Designing a minibinder against a WXG100 family protein

How does a small protein grip a helical surface where aromatic and aliphatic side chains lie among charged and polar ones? It must cover the oily groups without stranding a charge or hydrogen-bonding group away from water. Our target is a WXG100 family type VII secretion target from Bacillota.

Target sequence: MSFYIKVDHSKFDATASEIESYITKFKKNMSSADKEVTSLRSSWDGNDYNQFQNQWQKVSGADSTSQQMIKSLENYAKFLRYSSSQYKEAQTKAVNKANSL

Starting binder: MNEKSTVRLIIAIIIMVILGPSPIAIKMLKKYAKKLSDEDAKELIEYAEKLAKAHGNSPIAKKGLKKIKEIIENRQ

Every structure and outcome here is a computational prediction, not a measurement. The 76-residue binder begins without a reliable binding pose, and each step mutates the best design so far.

1. What does Lys4Asn/Ile11Asn do in the binder's first helix, where neither residue has defined contacts yet? Result: The pair is inferior by the score and is dropped. There is still no reliable pose to explain why.

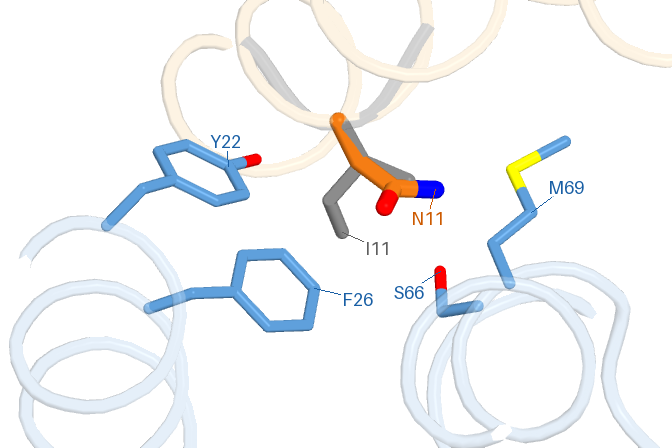
Ile11Asn near target Tyr22, Phe26, Ser66 and Met69, with the old binder laid onto the new pose; close-ups show old side chains gray, new ones orange and target residues blue. Dashes in these pictures mark polar contacts in a single prediction; some don't hold up in repeat predictions, and the text doesn't count them.

2. What about Ser22Thr, at a binder loop position also lacking defined contacts? Result: The modelled interface improves, and the mutation is kept. Thr22 hydrogen-bonds to target Gln55 and rests against it. Threonine retains the hydroxyl, while its added methyl may steady the loop.

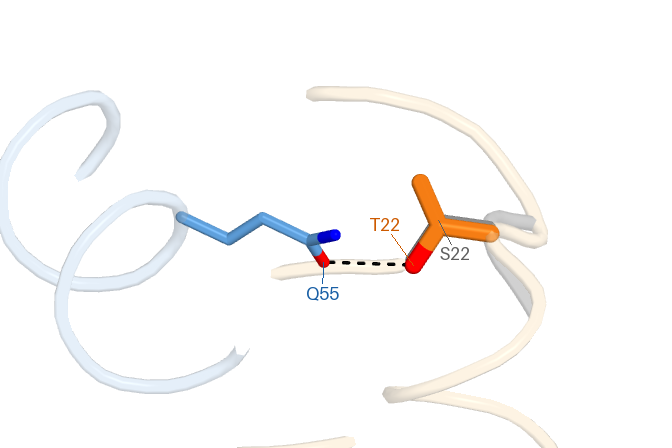
Ser22Thr with target Gln55.

3. Binder Val7, in the first helix, touches target Ser32, Ala33 and Glu36. What follows from Val7Ile? Result: The design is far less likely to bind, by the model, and is discarded. The pose becomes uncertain, a large response to one extra carbon that the contacts do not explain.

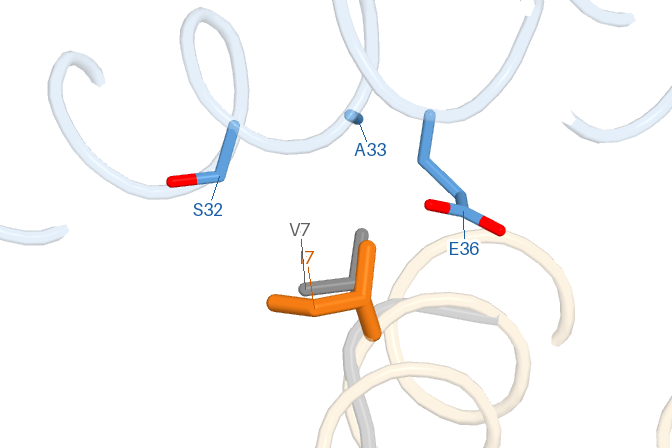
Val7Ile, laid onto the earlier pose, with target Ser32, Ala33 and Glu36.

4. Next door, binder Arg8 lies against target Leu40 and forms a salt bridge with target Glu36. How does Arg8Gln fare? Result: It is predicted to weaken binding greatly and is rejected. No dependable pose remains, probably because neutral, shorter glutamine cannot replace the charge pair.

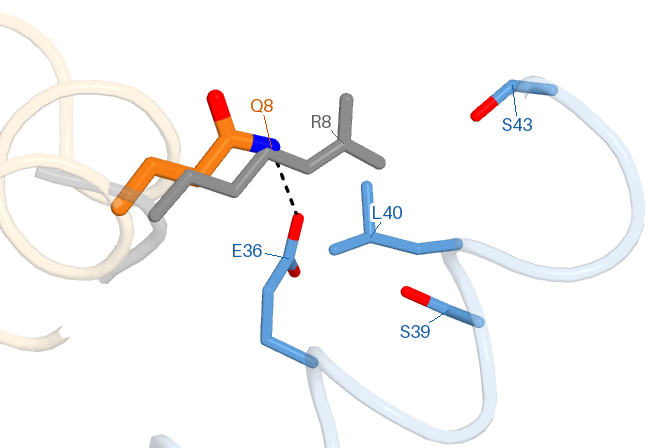
Arg8Gln with target Glu36, Ser39, Leu40 and Ser43.

5. What happens with Val7Ile/Lys50Glu, given that binder Lys50, in the third helix, only grazes target Tyr22? Result: The modelled interface improves, and both mutations are carried forward. Binder Ile7 touches target Ser32 and Glu36, while binder Glu50 meets target Tyr22 and pairs with target Lys25. Since Val7Ile alone did badly, the gain likely comes from replacing a positive charge near that lysine.

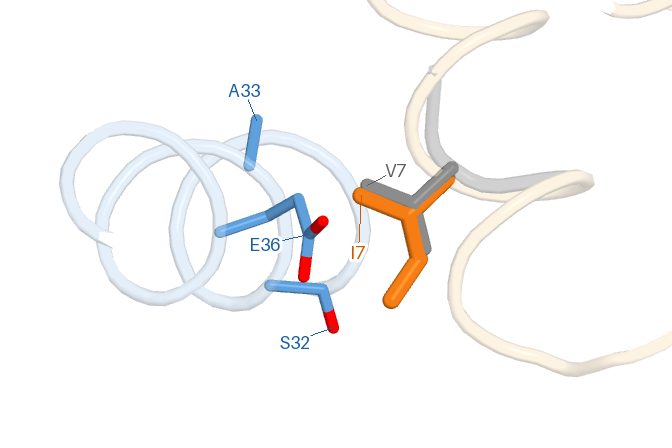
Val7Ile with target Ser32, Ala33 and Glu36.

6. Binder Tyr32, in the second helix, packs and hydrogen-bonds with target Trp44; binder Tyr47, in the third, touches target Lys25 and hydrogen-bonds to target Asn29. What does Tyr32Phe/Tyr47Glu do? Result: The score is essentially unchanged, and neither is kept. Phe32 has no stable contact, while Glu47 forms a salt bridge with target Lys25, so a loss and a gain may cancel.

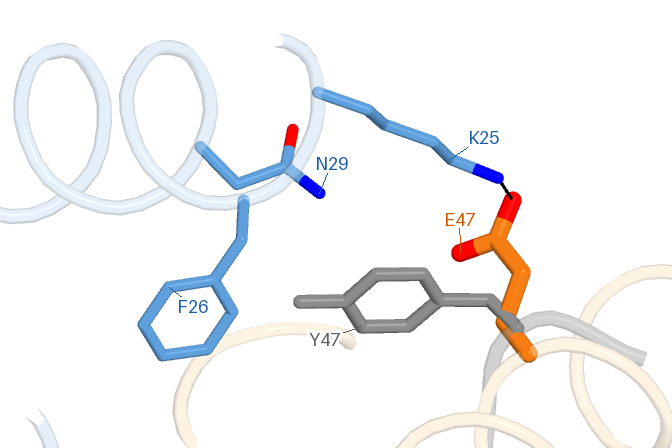
Tyr47Glu with target Lys25, Phe26 and Asn29.

7. In the binder's first helix, Ile18 rests on target Val59. What comes of Ile18Tyr? Result: The modelled interface deteriorates sharply, so isoleucine stays. Tyrosine also reaches target Thr65 and Ser66, but contacts with target Lys58, Gln51 and Trp44 disappear elsewhere. The ring may lever the binder out of position.

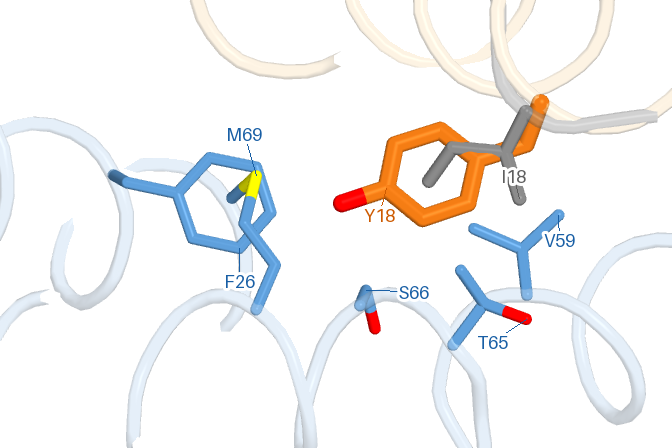
Ile18Tyr with target Phe26, Val59, Thr65, Ser66 and Met69.

8. Binder Ile11 sits among target Ala33, Glu36, Phe52 and Trp56. What is the effect of Ile11Val? Result: Predicted binding weakens, and the mutation is dropped. Valine trades target Glu36 for Val37, and distant contacts with target Asn29 and Lys25 vanish, including binder Glu50's salt bridge. That wider shift may matter more than the missing carbon.

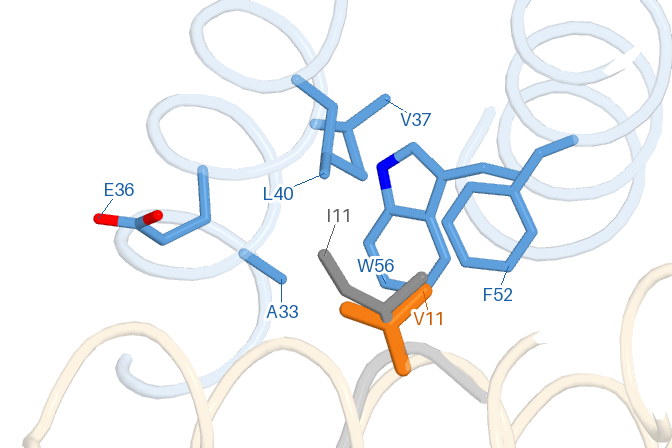
Ile11Val with target Ala33, Glu36, Val37, Leu40, Phe52 and Trp56.

9. What does Tyr32Phe do alone, removing the hydroxyl from the binder residue that bonds to target Trp44? Result: It is inferior by the score and is set aside. Phenylalanine makes no lasting contact, suggesting that the hydrogen bond holds the ring in place.

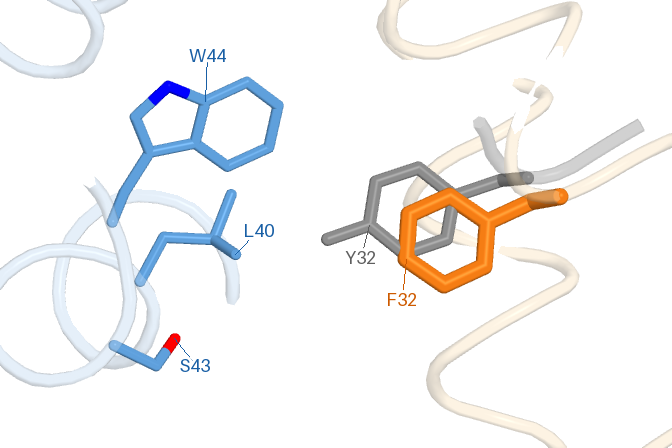
Tyr32Phe with target Leu40, Ser43 and Trp44.

10. How does Ile11Gln fare in the niche bounded by target Ala33, Glu36, Phe52 and Trp56? Result: By the model, the variant is much less likely to bind, and it is rejected. The pose is no longer reliable, perhaps because a long, flexible amide fits poorly against these rings.

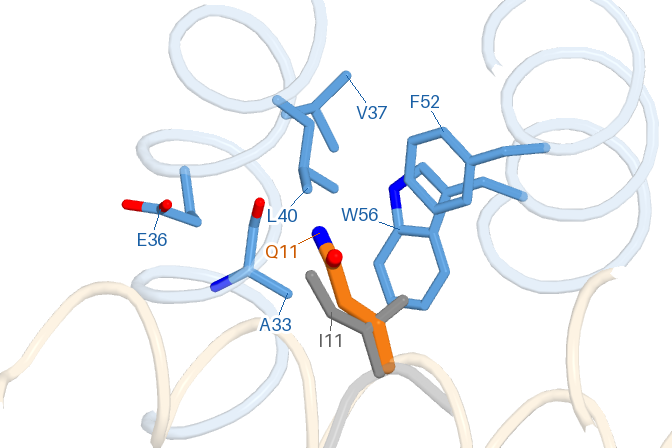
Ile11Gln, laid onto the earlier pose, with target Ala33, Glu36, Val37, Leu40, Phe52 and Trp56.

11. Binder Ile24, in the second helix, contacts target Trp44, Asp48, Gln51 and Phe52. What about Ile24Ser? Result: A large loss of predicted binding rules it out. The model finds no convincing pose; small, polar serine probably leaves the two aromatic rings uncovered.

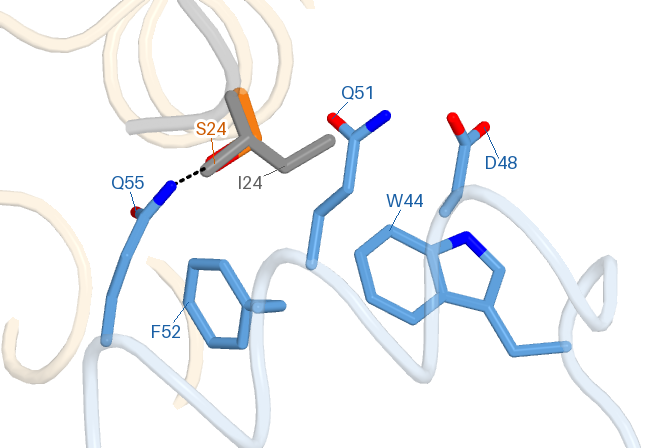
Ile24Ser with target Trp44, Asp48, Gln51, Phe52 and Gln55.

12. Binder Ile15, in the first helix, lies on target Phe52, Gln55 and Trp56. What does Ile15Phe bring? Result: The modelled interface deteriorates, and isoleucine remains. Phenylalanine keeps the same partners, but the binder's second helix loses packing on target Gln51 and Trp44, as though the bulk displaced it.

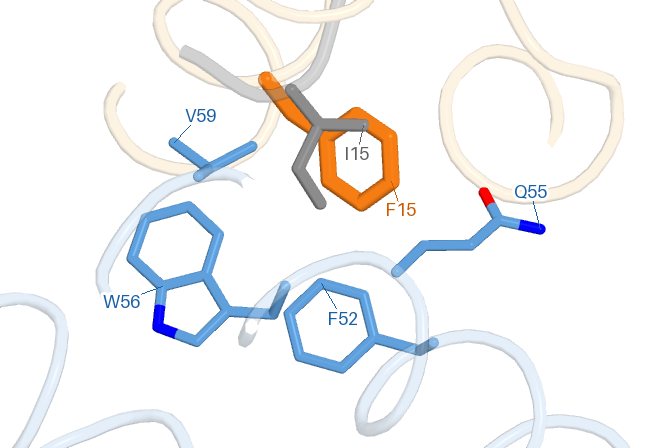
Ile15Phe with target Phe52, Gln55, Trp56 and Val59.

13. Binder Glu50 touches target Tyr22 and pairs with target Lys25. How does Glu50Leu compare? Result: Predicted binding is about the same, and glutamate stays. Leucine has no consistent contact, so the salt bridge seems dispensable. Removing lysine may have been what counted in step 5.

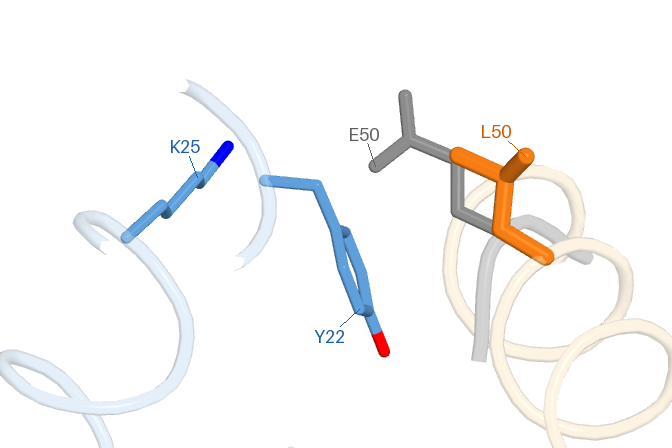
Glu50Leu with target Tyr22 and Lys25.

14. What happens with Ile7Ser, where the binder's isoleucine leans on target Ser32 and Glu36? Result: The variant is less likely to bind, by the model, and is dropped. Serine reaches only target Glu36, and binder Tyr47 slips off target Lys25. This position probably needs more nonpolar surface.

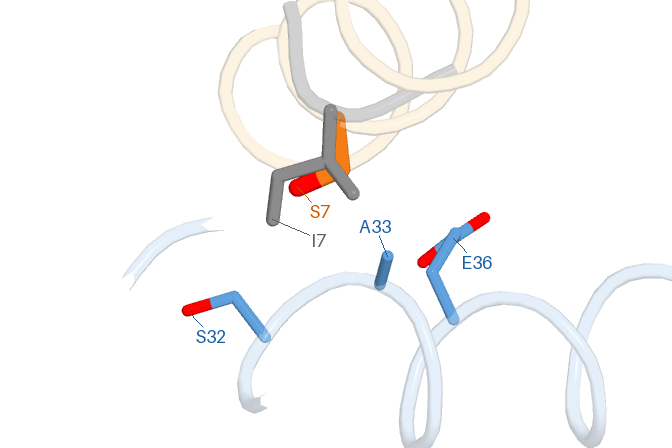
Ile7Ser with target Ser32, Ala33 and Glu36.

15. Binder Ile15 and Ile24 flank target Phe52 and also touch target Gln55 and Gln51, respectively. What does Ile15Val/Ile24Met do? Result: The pair is predicted to weaken binding and is discarded. Both glutamine contacts go, as does binder Tyr32's packing on target Trp44. Shape appears to matter even among hydrophobic residues, though neither mutation can be blamed alone.

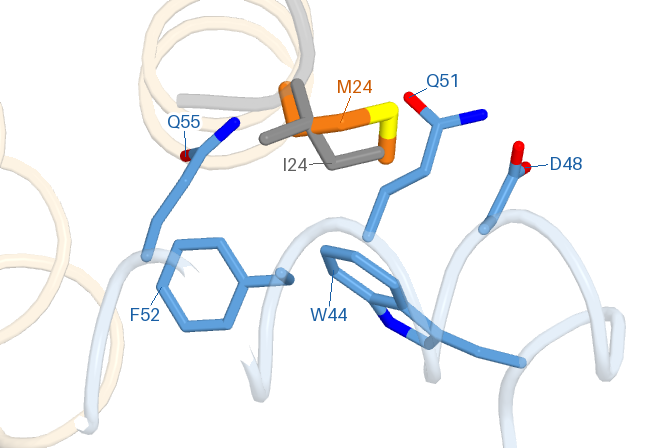
Ile24Met with target Trp44, Asp48, Gln51, Phe52 and Gln55.

16. In the binder's third helix, His55 touches target Ser66 and Met69. What follows from His55Lys? Result: The design is superior by the score and becomes the best so far. Lys55 contacts only target Met69, but binder Ile14, Lys31 and Leu51 now reach target Phe26, Trp44 and Met69, respectively. A flexible chain may let the helices settle closer.

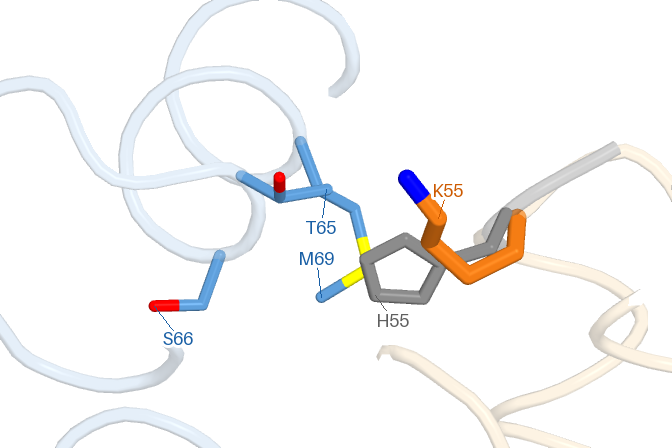
His55Lys with target Thr65, Ser66 and Met69.

17. Binder Tyr47 now lies against target Lys25 and Asn29, hydrogen-bonding to the latter. How does Tyr47Glu fare alone? Result: It is predicted to strengthen binding and is kept. Glutamate gives up target Asn29 but forms a salt bridge with target Lys25, apparently a better match. This supports the cancellation proposed in step 6.

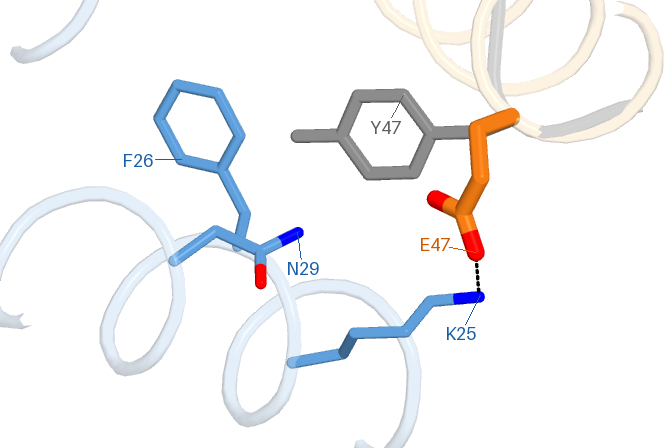
Tyr47Glu with target Lys25, Phe26 and Asn29.

18. What about Ile7Phe, at the binder position facing target Ser32 and Glu36? Result: The modelled interface deteriorates, so isoleucine is retained. The ring has the same partners, but binder Lys4 loses its salt bridge to target Glu36, possibly through crowding.

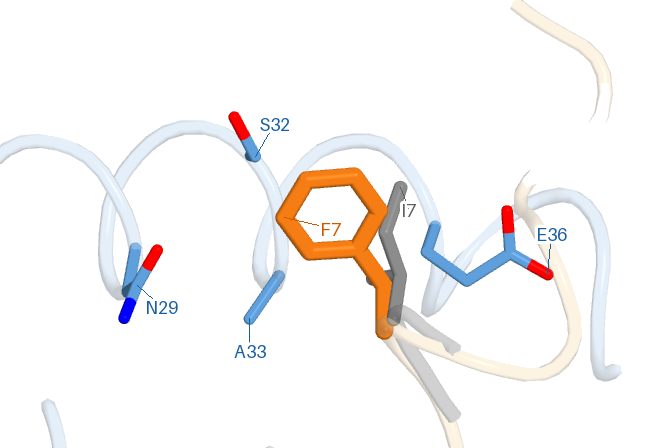
Ile7Phe with target Asn29, Ser32, Ala33 and Glu36.

19. What does Ile11Thr do where the binder meets target Ala33, Glu36, Phe52 and Trp56? Result: The score barely moves, and the mutation is not adopted. Threonine keeps all but target Glu36, while binder Tyr32 loses packing on target Trp44. Its compact, branched shape may suffice, but the contacts do not explain why it fares better than valine did.

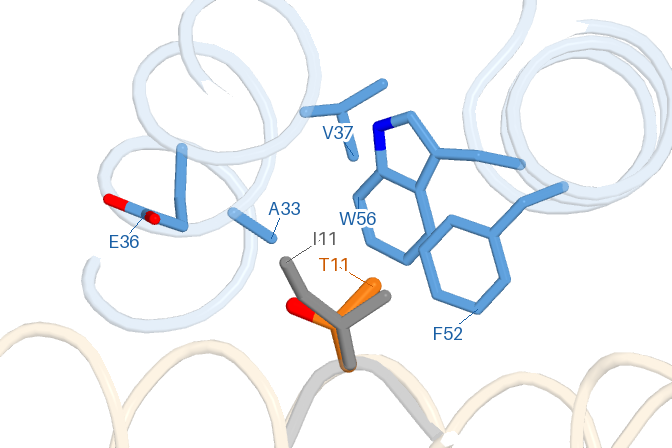
Ile11Thr with target Ala33, Glu36, Val37, Phe52 and Trp56.

The best design overall comes from step 17 and carries Val7Ile/Ser22Thr/Tyr47Glu/Lys50Glu/His55Lys. It is far superior to the start by the score, with a confidently predicted interface.

Final binder: MNEKSTIRLIIAIIIMVILGPTPIAIKMLKKYAKKLSDEDAKELIEEAEELAKAKGNSPIAKKGLKKIKEIIENRQ

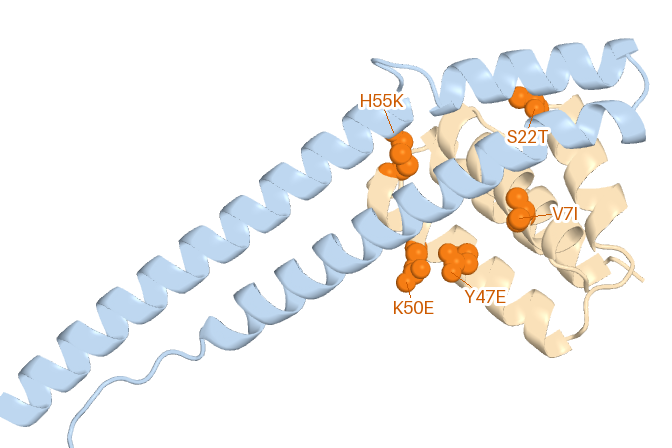
The final complex, target pale blue and binder pale orange, with side chains that differ from the start as orange spheres.

What, then, does this target want? The predictions favor medium-sized aliphatic side chains at binder positions 11, 15, 18 and 24, covering target Trp44, Phe52, Trp56 and Val59, and at position 7 beside target Ser32. Isoleucine serves at each, with threonine tolerated at 11. Around this core they favor binder Arg8 against target Glu36, Thr22 bonding to target Gln55, Tyr32 bonding to target Trp44, and Lys55 along target Met69. Near target Lys25, they prefer glutamate at binder position 47 and either glutamate or leucine at 50.

They disfavor aromatic rings at binder positions 7, 15 and 18, serine at 7 or 24, glutamine at 8 or 11, valine at 11, lysine at 50, and losing the hydroxyl at 32.